The target is mycothiol acetyltransferase, the enzyme that completes the synthesis of mycothiol, a protective thiol of actinobacteria.

Target sequence: MSAEALPTVTVRPVRDVDAEALGRVHAKCWHETYDHLISTATLEAVSPKRLAELWTHWASQGEEYRMSAALVDGEIVGFVGSGPARDDNPPAERELYFIYLLDAWHGTGIGQRLFEAAVAAGERCYLWVAEDNPRAHRFYARNGFTLDGASQQEPFLGETIKEVRFVR

The site spans helices, strands and loops. It offers aromatic and aliphatic surface, many acidic side chains and a few arginines. The binder is a nanobody, with its three binding loops, CDR1, CDR2 and CDR3, facing this site.

Starting nanobody: QLQLVESGGGLVQPGGSLRLSCEASGFLSSNDSMYWYRQAPGKQRELVAFIRPRDRIDYADSVKGRFTISRDNAKNTVYLQMNSLRPEDTAIYYCVTVKHHGSLSEIYWGKGTPVTVSS

Predicted complex (target, then binder):
């Protein structure tokens, strides 16, 4: 008689000790997500060290920010952040700032667990997402989001990405 | 790449005042967050004050009532007015902005401006 070991999946708030791992995972997620929208040279200029500084910052913020990591067998594989709306005249008071999961873990339910750590059931929320990201669009549609017609083009790292806004 | 340049630091006696300025080399949007951090010798950096989007301002308990953060968007500048300075306020003060472009974010640090409060 044998027992199969299943991977242990945890979703928990980010800690400051996670910052270096989050920087590496964040950089990899950017490569996986934006390789068709942003040049390789620009993506490679995104330093895991600089992203780790960003995570040190986010880990020190108050509880109005909901910053969580997903771990599989103790290794960070994704992360999520939400908090107060940052845009003027926002369509909702909570904004999903980002949600990322390494490609290897897509379709496993981990993304849904991350989303639920950042946005409560029934909570109104909005987000910006690249127009050319059909996987993300399907994910948000499944979670009750709809396009509200707003769009923007913002310079980032010397390039421009068109983003569209989802609200629920 | 956005650069942040702090100025206004220096040596001041206890009870004195200083006004720090932080000029950005590029546009600062109303949805960007602005922070002042400080780091005393041998200590970790600590948050001093912030302006978050939609004018959400707050301060560390140790400086409430003595420090005031403000911004002038037309000049892409953030200020920290420091009154009633104490020796424990001695530190290098860093201006920090977090820029957000939907799901993309960047953090920028200034090089710091030293403040020394001593008699």
């Amino acid at each position: 008689m044998s027992a199969e070991a299943l991977p242990t999946v945890t979703v928990r708030p980010v800690r400051d000790v996670d910052a270096e791992a989050l920087g590496r995972v964040h950089a990899k997620c950017w490569h996986e997500t934006y390789d068709h929208l942003i040049s390789t040279a620009t993506l490679e200029a995104v330093s895991p060290k600089r992203l780790a500084e960003l995570w040190t910052h986010w880990a020190s913020q108050g509880e109005e920010y909901r910053m969580s990591a997903a771990l599989v067998d103790g290794e960070i594989v994704g992360f999520v952040g939400s908090g107060p709306a940052r845009d003027d005249n926002p369509p909702a008071e909570r904004e999903l700032y980002f949600i990322y999961l390494l490609d290897a873990w897509h379709g496993t339910g981990i993304g849904q667990r991350l989303f639920e750590a950042a946005v409560a059931a029934g909570e109104r929320c909005y987000l910006w997402v690249a127009e050319d990201n059909p996987r993300a669009h399907r994910f948000y549609a499944r979670n009750g989001f709809t396009l509200d017609g707003a769009s923007q083009q913002e310079p980032f790292l010397g390039e421009t990405i068109k983003e569209v806004r989802f609200v629920r | 790449q956005l650069q942040l340049v702090e100025s206004g630091g220096g040596l001041v006696q206890p009870g004195g005042s200083l006004r720090l300025s932080c000029e950005a080399s590029g546009f600062l949007s109303s949805n960007d967050s602005m922070y002042w951090y400080r780091q005393a010798p041998g200590k970790q950096r600590e948050l001093v004050a912030f302006i978050r989007p939609r004018d959400r301002i707050d301060y560390a308990d140790s400086v409430k009532g003595r420090f005031t953060i403000s911004r002038d968007n037309a000049k892409n500048t953030v200020y920290l007015q420091m009154n009633s300075l104490r020796p424990e306020d001695t530190a290098i003060y860093y201006c920090v902005t977090v820029k957000h472009h939907g799901s993309l974010s960047e953090i920028y640090w200034g090089k710091g401006t030293p403040v020394t409060v001593s008699s």

Residues are numbered sequentially along each chain, not by an antibody scheme. Every structure and outcome here is a computed prediction rather than a laboratory measurement. Each mutant is made from the baseline, the best design so far, and compared with it.

## Mutant 1: H100→E/H101→V

With H100→E/H101→V in CDR3, computed binding goes down sharply. E100 forms a salt bridge with the target's R86, but lacks the histidine's contact with target W58. V101 rests against target P155, yet its side chain cannot hydrogen-bond to that backbone as H101 does. The binder's S103 and E106 also lose contacts, suggesting a disturbance along the loop that outweighs the new charge pair.

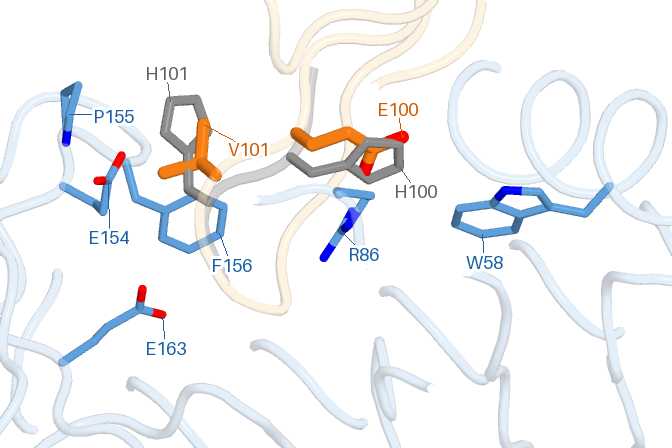
H100→E and H101→V are shown with old side chains in gray, new ones in orange and target residues, including W58, R86 and P155, in blue. Here and below, any dashes link polar atoms that lie close in one sampled model; only those that persist from model to model count as bonds in the text.

## Mutant 2: Y35→S/L104→I

Pairing Y35→S in CDR1 with L104→I in CDR3 leaves computed binding about level, so the baseline stays. The short serine only grazes target H57, which the tyrosine both covers and hydrogen-bonds, but the binder's Y37 and F50 now lie against H57 and may compensate. Isoleucine meets the same target aromatics as leucine, W30, Y34 and F156, as expected of a similarly sized hydrophobe.

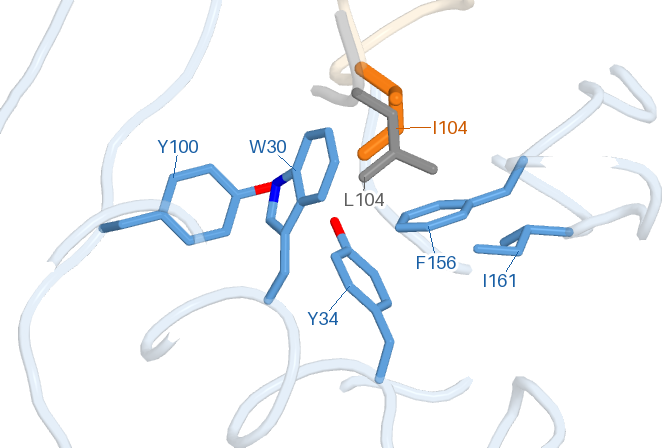
L104→I appears among target residues W30, Y34 and F156.

## Mutant 3: R52→S/P53→W

The CDR2 mutations R52→S/P53→W send computed binding far down. In the baseline, R52 hydrogen-bonds to the target's Q61 and Y65 and pairs with its E64, while P53 leans on target R86. The mutant cannot be placed reliably, so its contacts are unknown. Serine may be too short for that polar network, or tryptophan too bulky to replace proline.

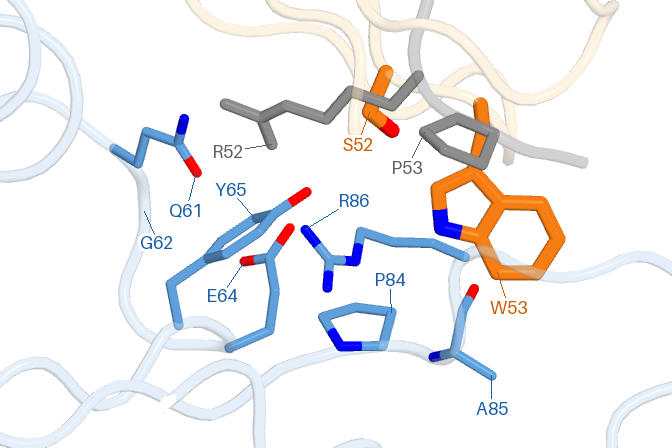
R52→S and P53→W are drawn with target Q61, E64, Y65 and R86.

## Mutant 4: Y35→R/G102→H/S103→F

Computed binding drops steeply with Y35→R/G102→H/S103→F. The original residues hydrogen-bond to target H57, E163 and Y34 respectively, the glycine through its backbone. No dependable arrangement emerges for the mutant. Adjacent rings replacing small CDR3 residues could crowd the site, although the new charge at binder position 35 may also contribute.

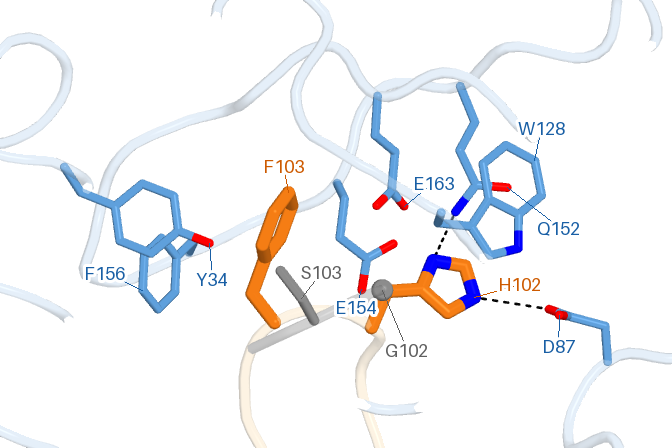
G102→H and S103→F are shown near target Y34, W128 and E163.

## Mutant 5: P53→W/R56→L/G102→S

Combining P53→W/R56→L/G102→S also takes computed binding down by a large margin. Leucine cannot reproduce R56's salt bridge with target E64, and serine restricts the backbone shapes open to glycine. The placement is again too uncertain to read. P53→W is shared with mutant 3, which makes it suspect without proving it responsible.

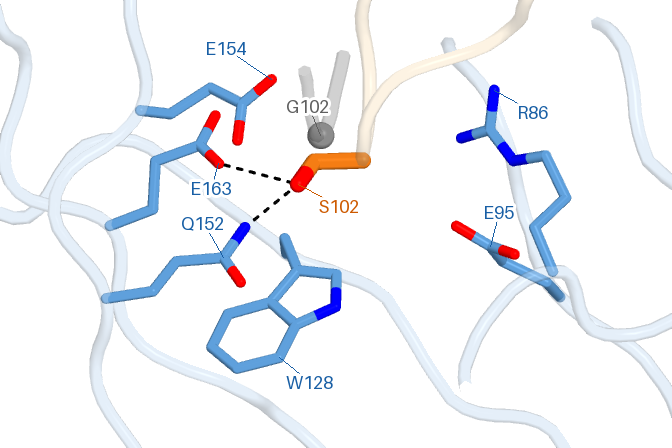
G102→S is pictured with target R86, W128, E154 and E163.

## Mutant 6: N31→R/E106→L

With N31→R in CDR1 and E106→L in CDR3, computed binding goes up, and both mutations enter the baseline. Where N31 simply touches target R86, the arginine makes salt bridges to the target's D87 and E154. E106 holds a carboxylate against the ring of target F156; leucine keeps that contact and extends to target V46, R50 and L157. Both mutations appear to match their surroundings better, one acidic and the other largely nonpolar, but this mutant cannot divide the credit.

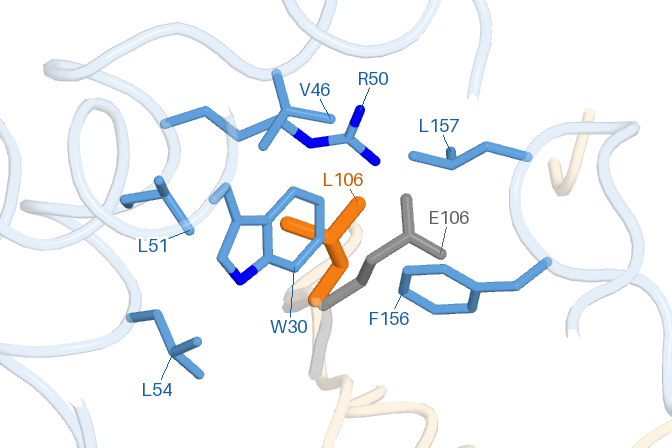
E106→L is shown among target V46, R50, F156 and L157.

## Mutant 7: H100→N/H101→P

The pair H100→N/H101→P moves computed binding up and is carried forward. Asparagine preserves the histidine's hydrogen bond and packing with target R86. Proline touches target E154, whereas H101 in the preceding baseline touches F156. Farther along, the binder's I107 regains a backbone hydrogen bond to target R50 that was lost in mutant 6. The loop may sit better, though these modest changes do not clearly explain the gain.

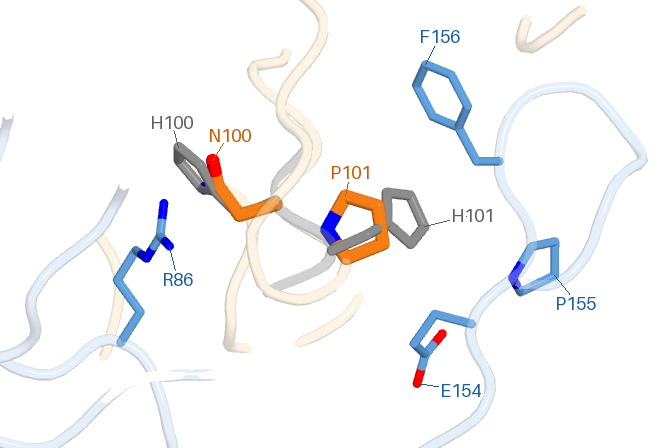
H100→N and H101→P appear beside target R86, E154, P155 and F156.

## Mutant 8: N100→V/S103→I

Computed binding goes down with N100→V/S103→I. Valine still touches target R86 but cannot hydrogen-bond through its side chain. Isoleucine gains packing against target Y34, A130 and I161 while giving up serine's side-chain bond to target E163. The binder's G102 also loses its backbone bond to R86. Added nonpolar contact seems a poor exchange for these polar interactions.

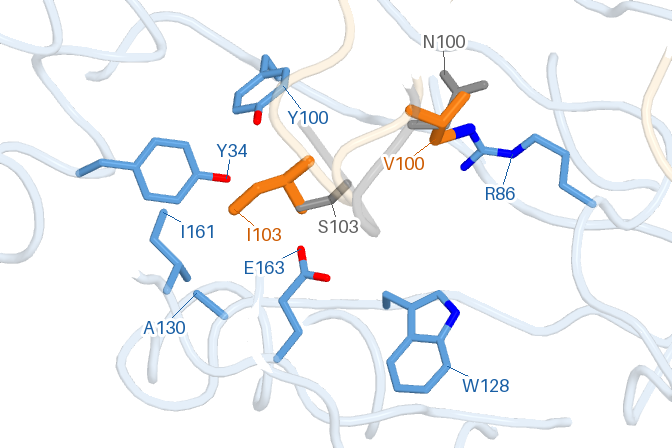
N100→V and S103→I are drawn with target Y34, R86, I161 and E163.

## Mutant 9: P101→S

On its own, P101→S brings computed binding up, giving a new baseline. In place of proline's contact with target E154, serine hydrogen-bonds to the backbone of target P155 and lies against F156. The binder's Y108 also gains a hydrogen bond to target R50. The credit belongs to this mutation, though it could act through the hydroxyl, a freer backbone or adjustments elsewhere.

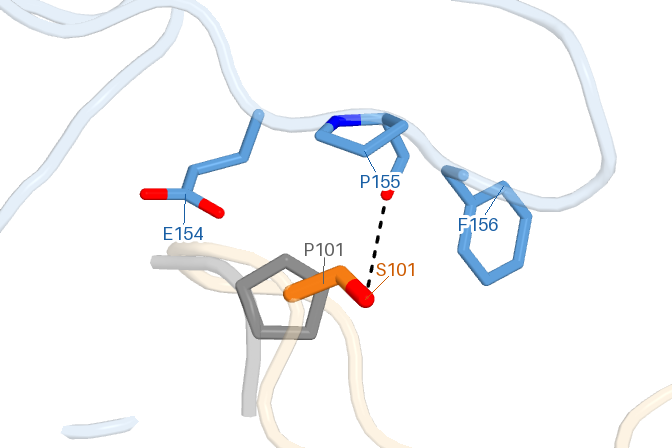
P101→S is shown next to target E154, P155 and F156.

## Mutant 10: R54→K/S101→Y/Y108→N

After R54→K/S101→Y/Y108→N, computed binding is essentially unchanged, and none of the mutations is kept. Lysine loses R54's salt bridge with target E93 and only brushes the neighboring loop. Y101 retains contact with target F156 without the bond to P155, and N108 still hydrogen-bonds to target R50. Unless opposing effects cancel, neither the E93 bridge nor the P155 bond is essential.

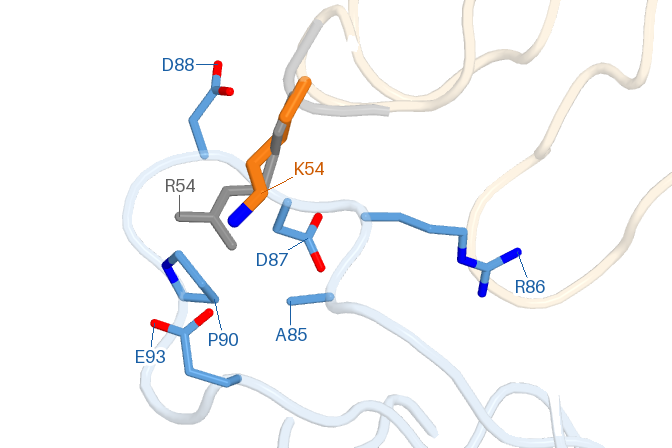
R54→K appears with target R86, D87, P90 and E93.

## Mutant 11: M34→S/R52→K/D58→N

Computed binding goes up with M34→S/R52→K/D58→N, and all three join the baseline. Lysine keeps arginine's salt bridge to target E64 and its hydrogen bonds to Q61 and Y65, apart from the bond to Q61's backbone. Binder positions 34 and 58 have no persistent contact with the target before or after, and the binder's Y35 and Y37 lose some interactions. The contacts do not explain this improvement.

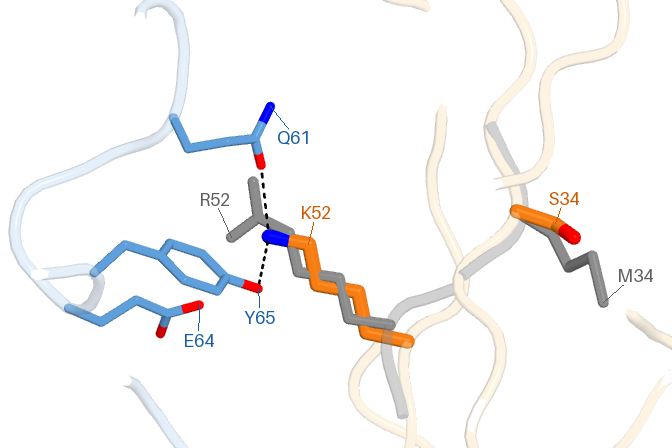
R52→K and M34→S are shown with target Q61, E64 and Y65.

## Mutant 12: R31→N

The reversion R31→N takes computed binding down. In the baseline, the arginine bridges to target D87 and E95 despite lying near the like charge of target R86. Asparagine merely skims R86 and D87. This single mutation shows that R31 contributes in its own right, probably because it has both the length and the charge to engage those acids.

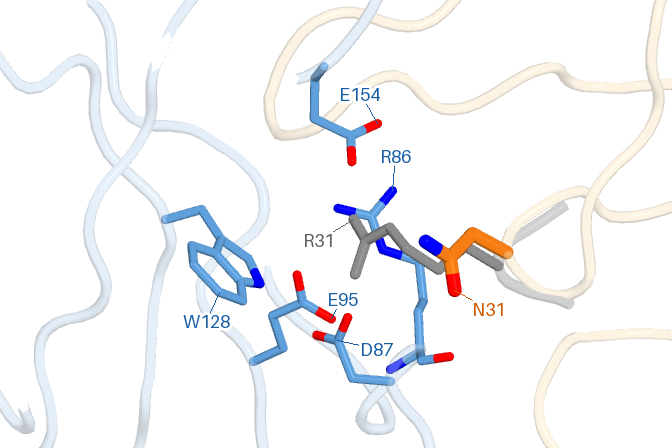
R31→N is pictured beside target R86, D87 and E95.

## Mutant 13: K52→A/R56→K

With K52→A/R56→K, computed binding falls. Alanine gives up the interactions with target Q61, E64 and Y65. K56 maintains its own bridge to E64 but loses arginine's contact with target P84. Losing the network at binder position 52 is the likelier cause, although the mutations are not tested separately.

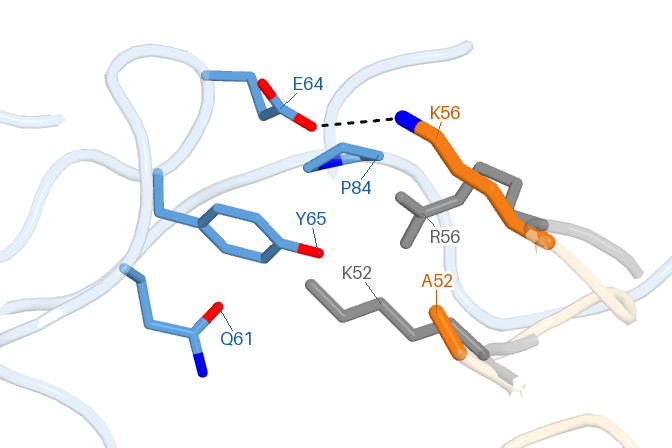
K52→A and R56→K are drawn with target Q61, E64, Y65 and P84.

## Mutant 14: Y108→N

Tested alone, Y108→N holds computed binding roughly steady, and the baseline keeps its tyrosine. The ring's packing against target R50 gives way to a hydrogen bond with the same residue. Arginine offers both a surface to lean on and hydrogen-bond donors, which may be why either partner serves.

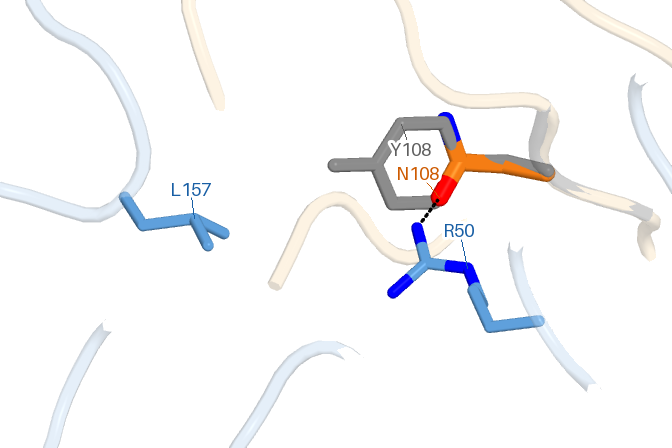
Y108→N appears near target R50 and L157.

## Mutant 15: R56→Q/G102→N

The combination R56→Q/G102→N moves computed binding down. Neutral glutamine loses the salt bridge to target E64 and the contact with P84. N102 reaches target W128 and E163, but glycine's backbone bond to target R86 disappears, and the binder's S101, S103 and L104 each lose an interaction. The cost could come from the missing charge, a rearranged CDR3 or both.

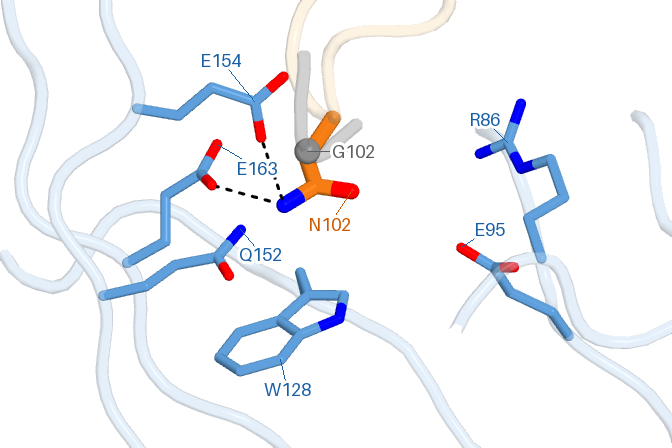
G102→N is shown with target R86, W128 and E163.

## The resulting design

The best design is mutant 11, whose computed binding is far above that of the start and whose interface is predicted with confidence. It carries N31→R/M34→S/R52→K/D58→N/H100→N/H101→S/E106→L.

Final nanobody: QLQLVESGGGLVQPGGSLRLSCEASGFLSSRDSSYWYRQAPGKQRELVAFIKPRDRINYADSVKGRFTISRDNAKNTVYLQMNSLRPEDTAIYYCVTVKNSGSLSLIYWGKGTPVTVSS

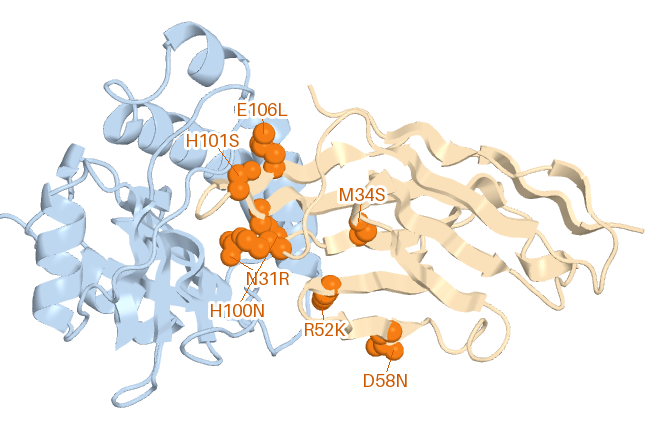
The whole complex is shown with the target in pale blue, the binder in pale orange and side chains that differ from the start as orange spheres.

## What this target wants

The predictions favor long, positive side chains facing the target's acids: binder R31 toward D87 and E95, and K52 and R56 toward E64. The evidence is most direct for R31. They also favor aliphatic CDR3 residues on the target's nonpolar surface, with leucine or isoleucine at binder position 104 against W30, Y34 and F156, and leucine at 106 against V46, F156 and L157. The binder's V98 and I107 rest on the target helix around H57, but neither is varied.

In the middle of CDR3, the preferred residues are small or polar: asparagine at 100 for target R86, serine at 101 beside target P155 and F156, glycine at 102, and serine at 103 for target E163. Binder positions 54 and 108 appear more forgiving.

The predictions disfavor removing the positive charge at binder position 31, 52 or 56, putting tryptophan at 53, replacing G102, or placing a large hydrophobe at 103. Except at position 31, these warnings come from combined mutations, so each marks a likely risk rather than an isolated cause.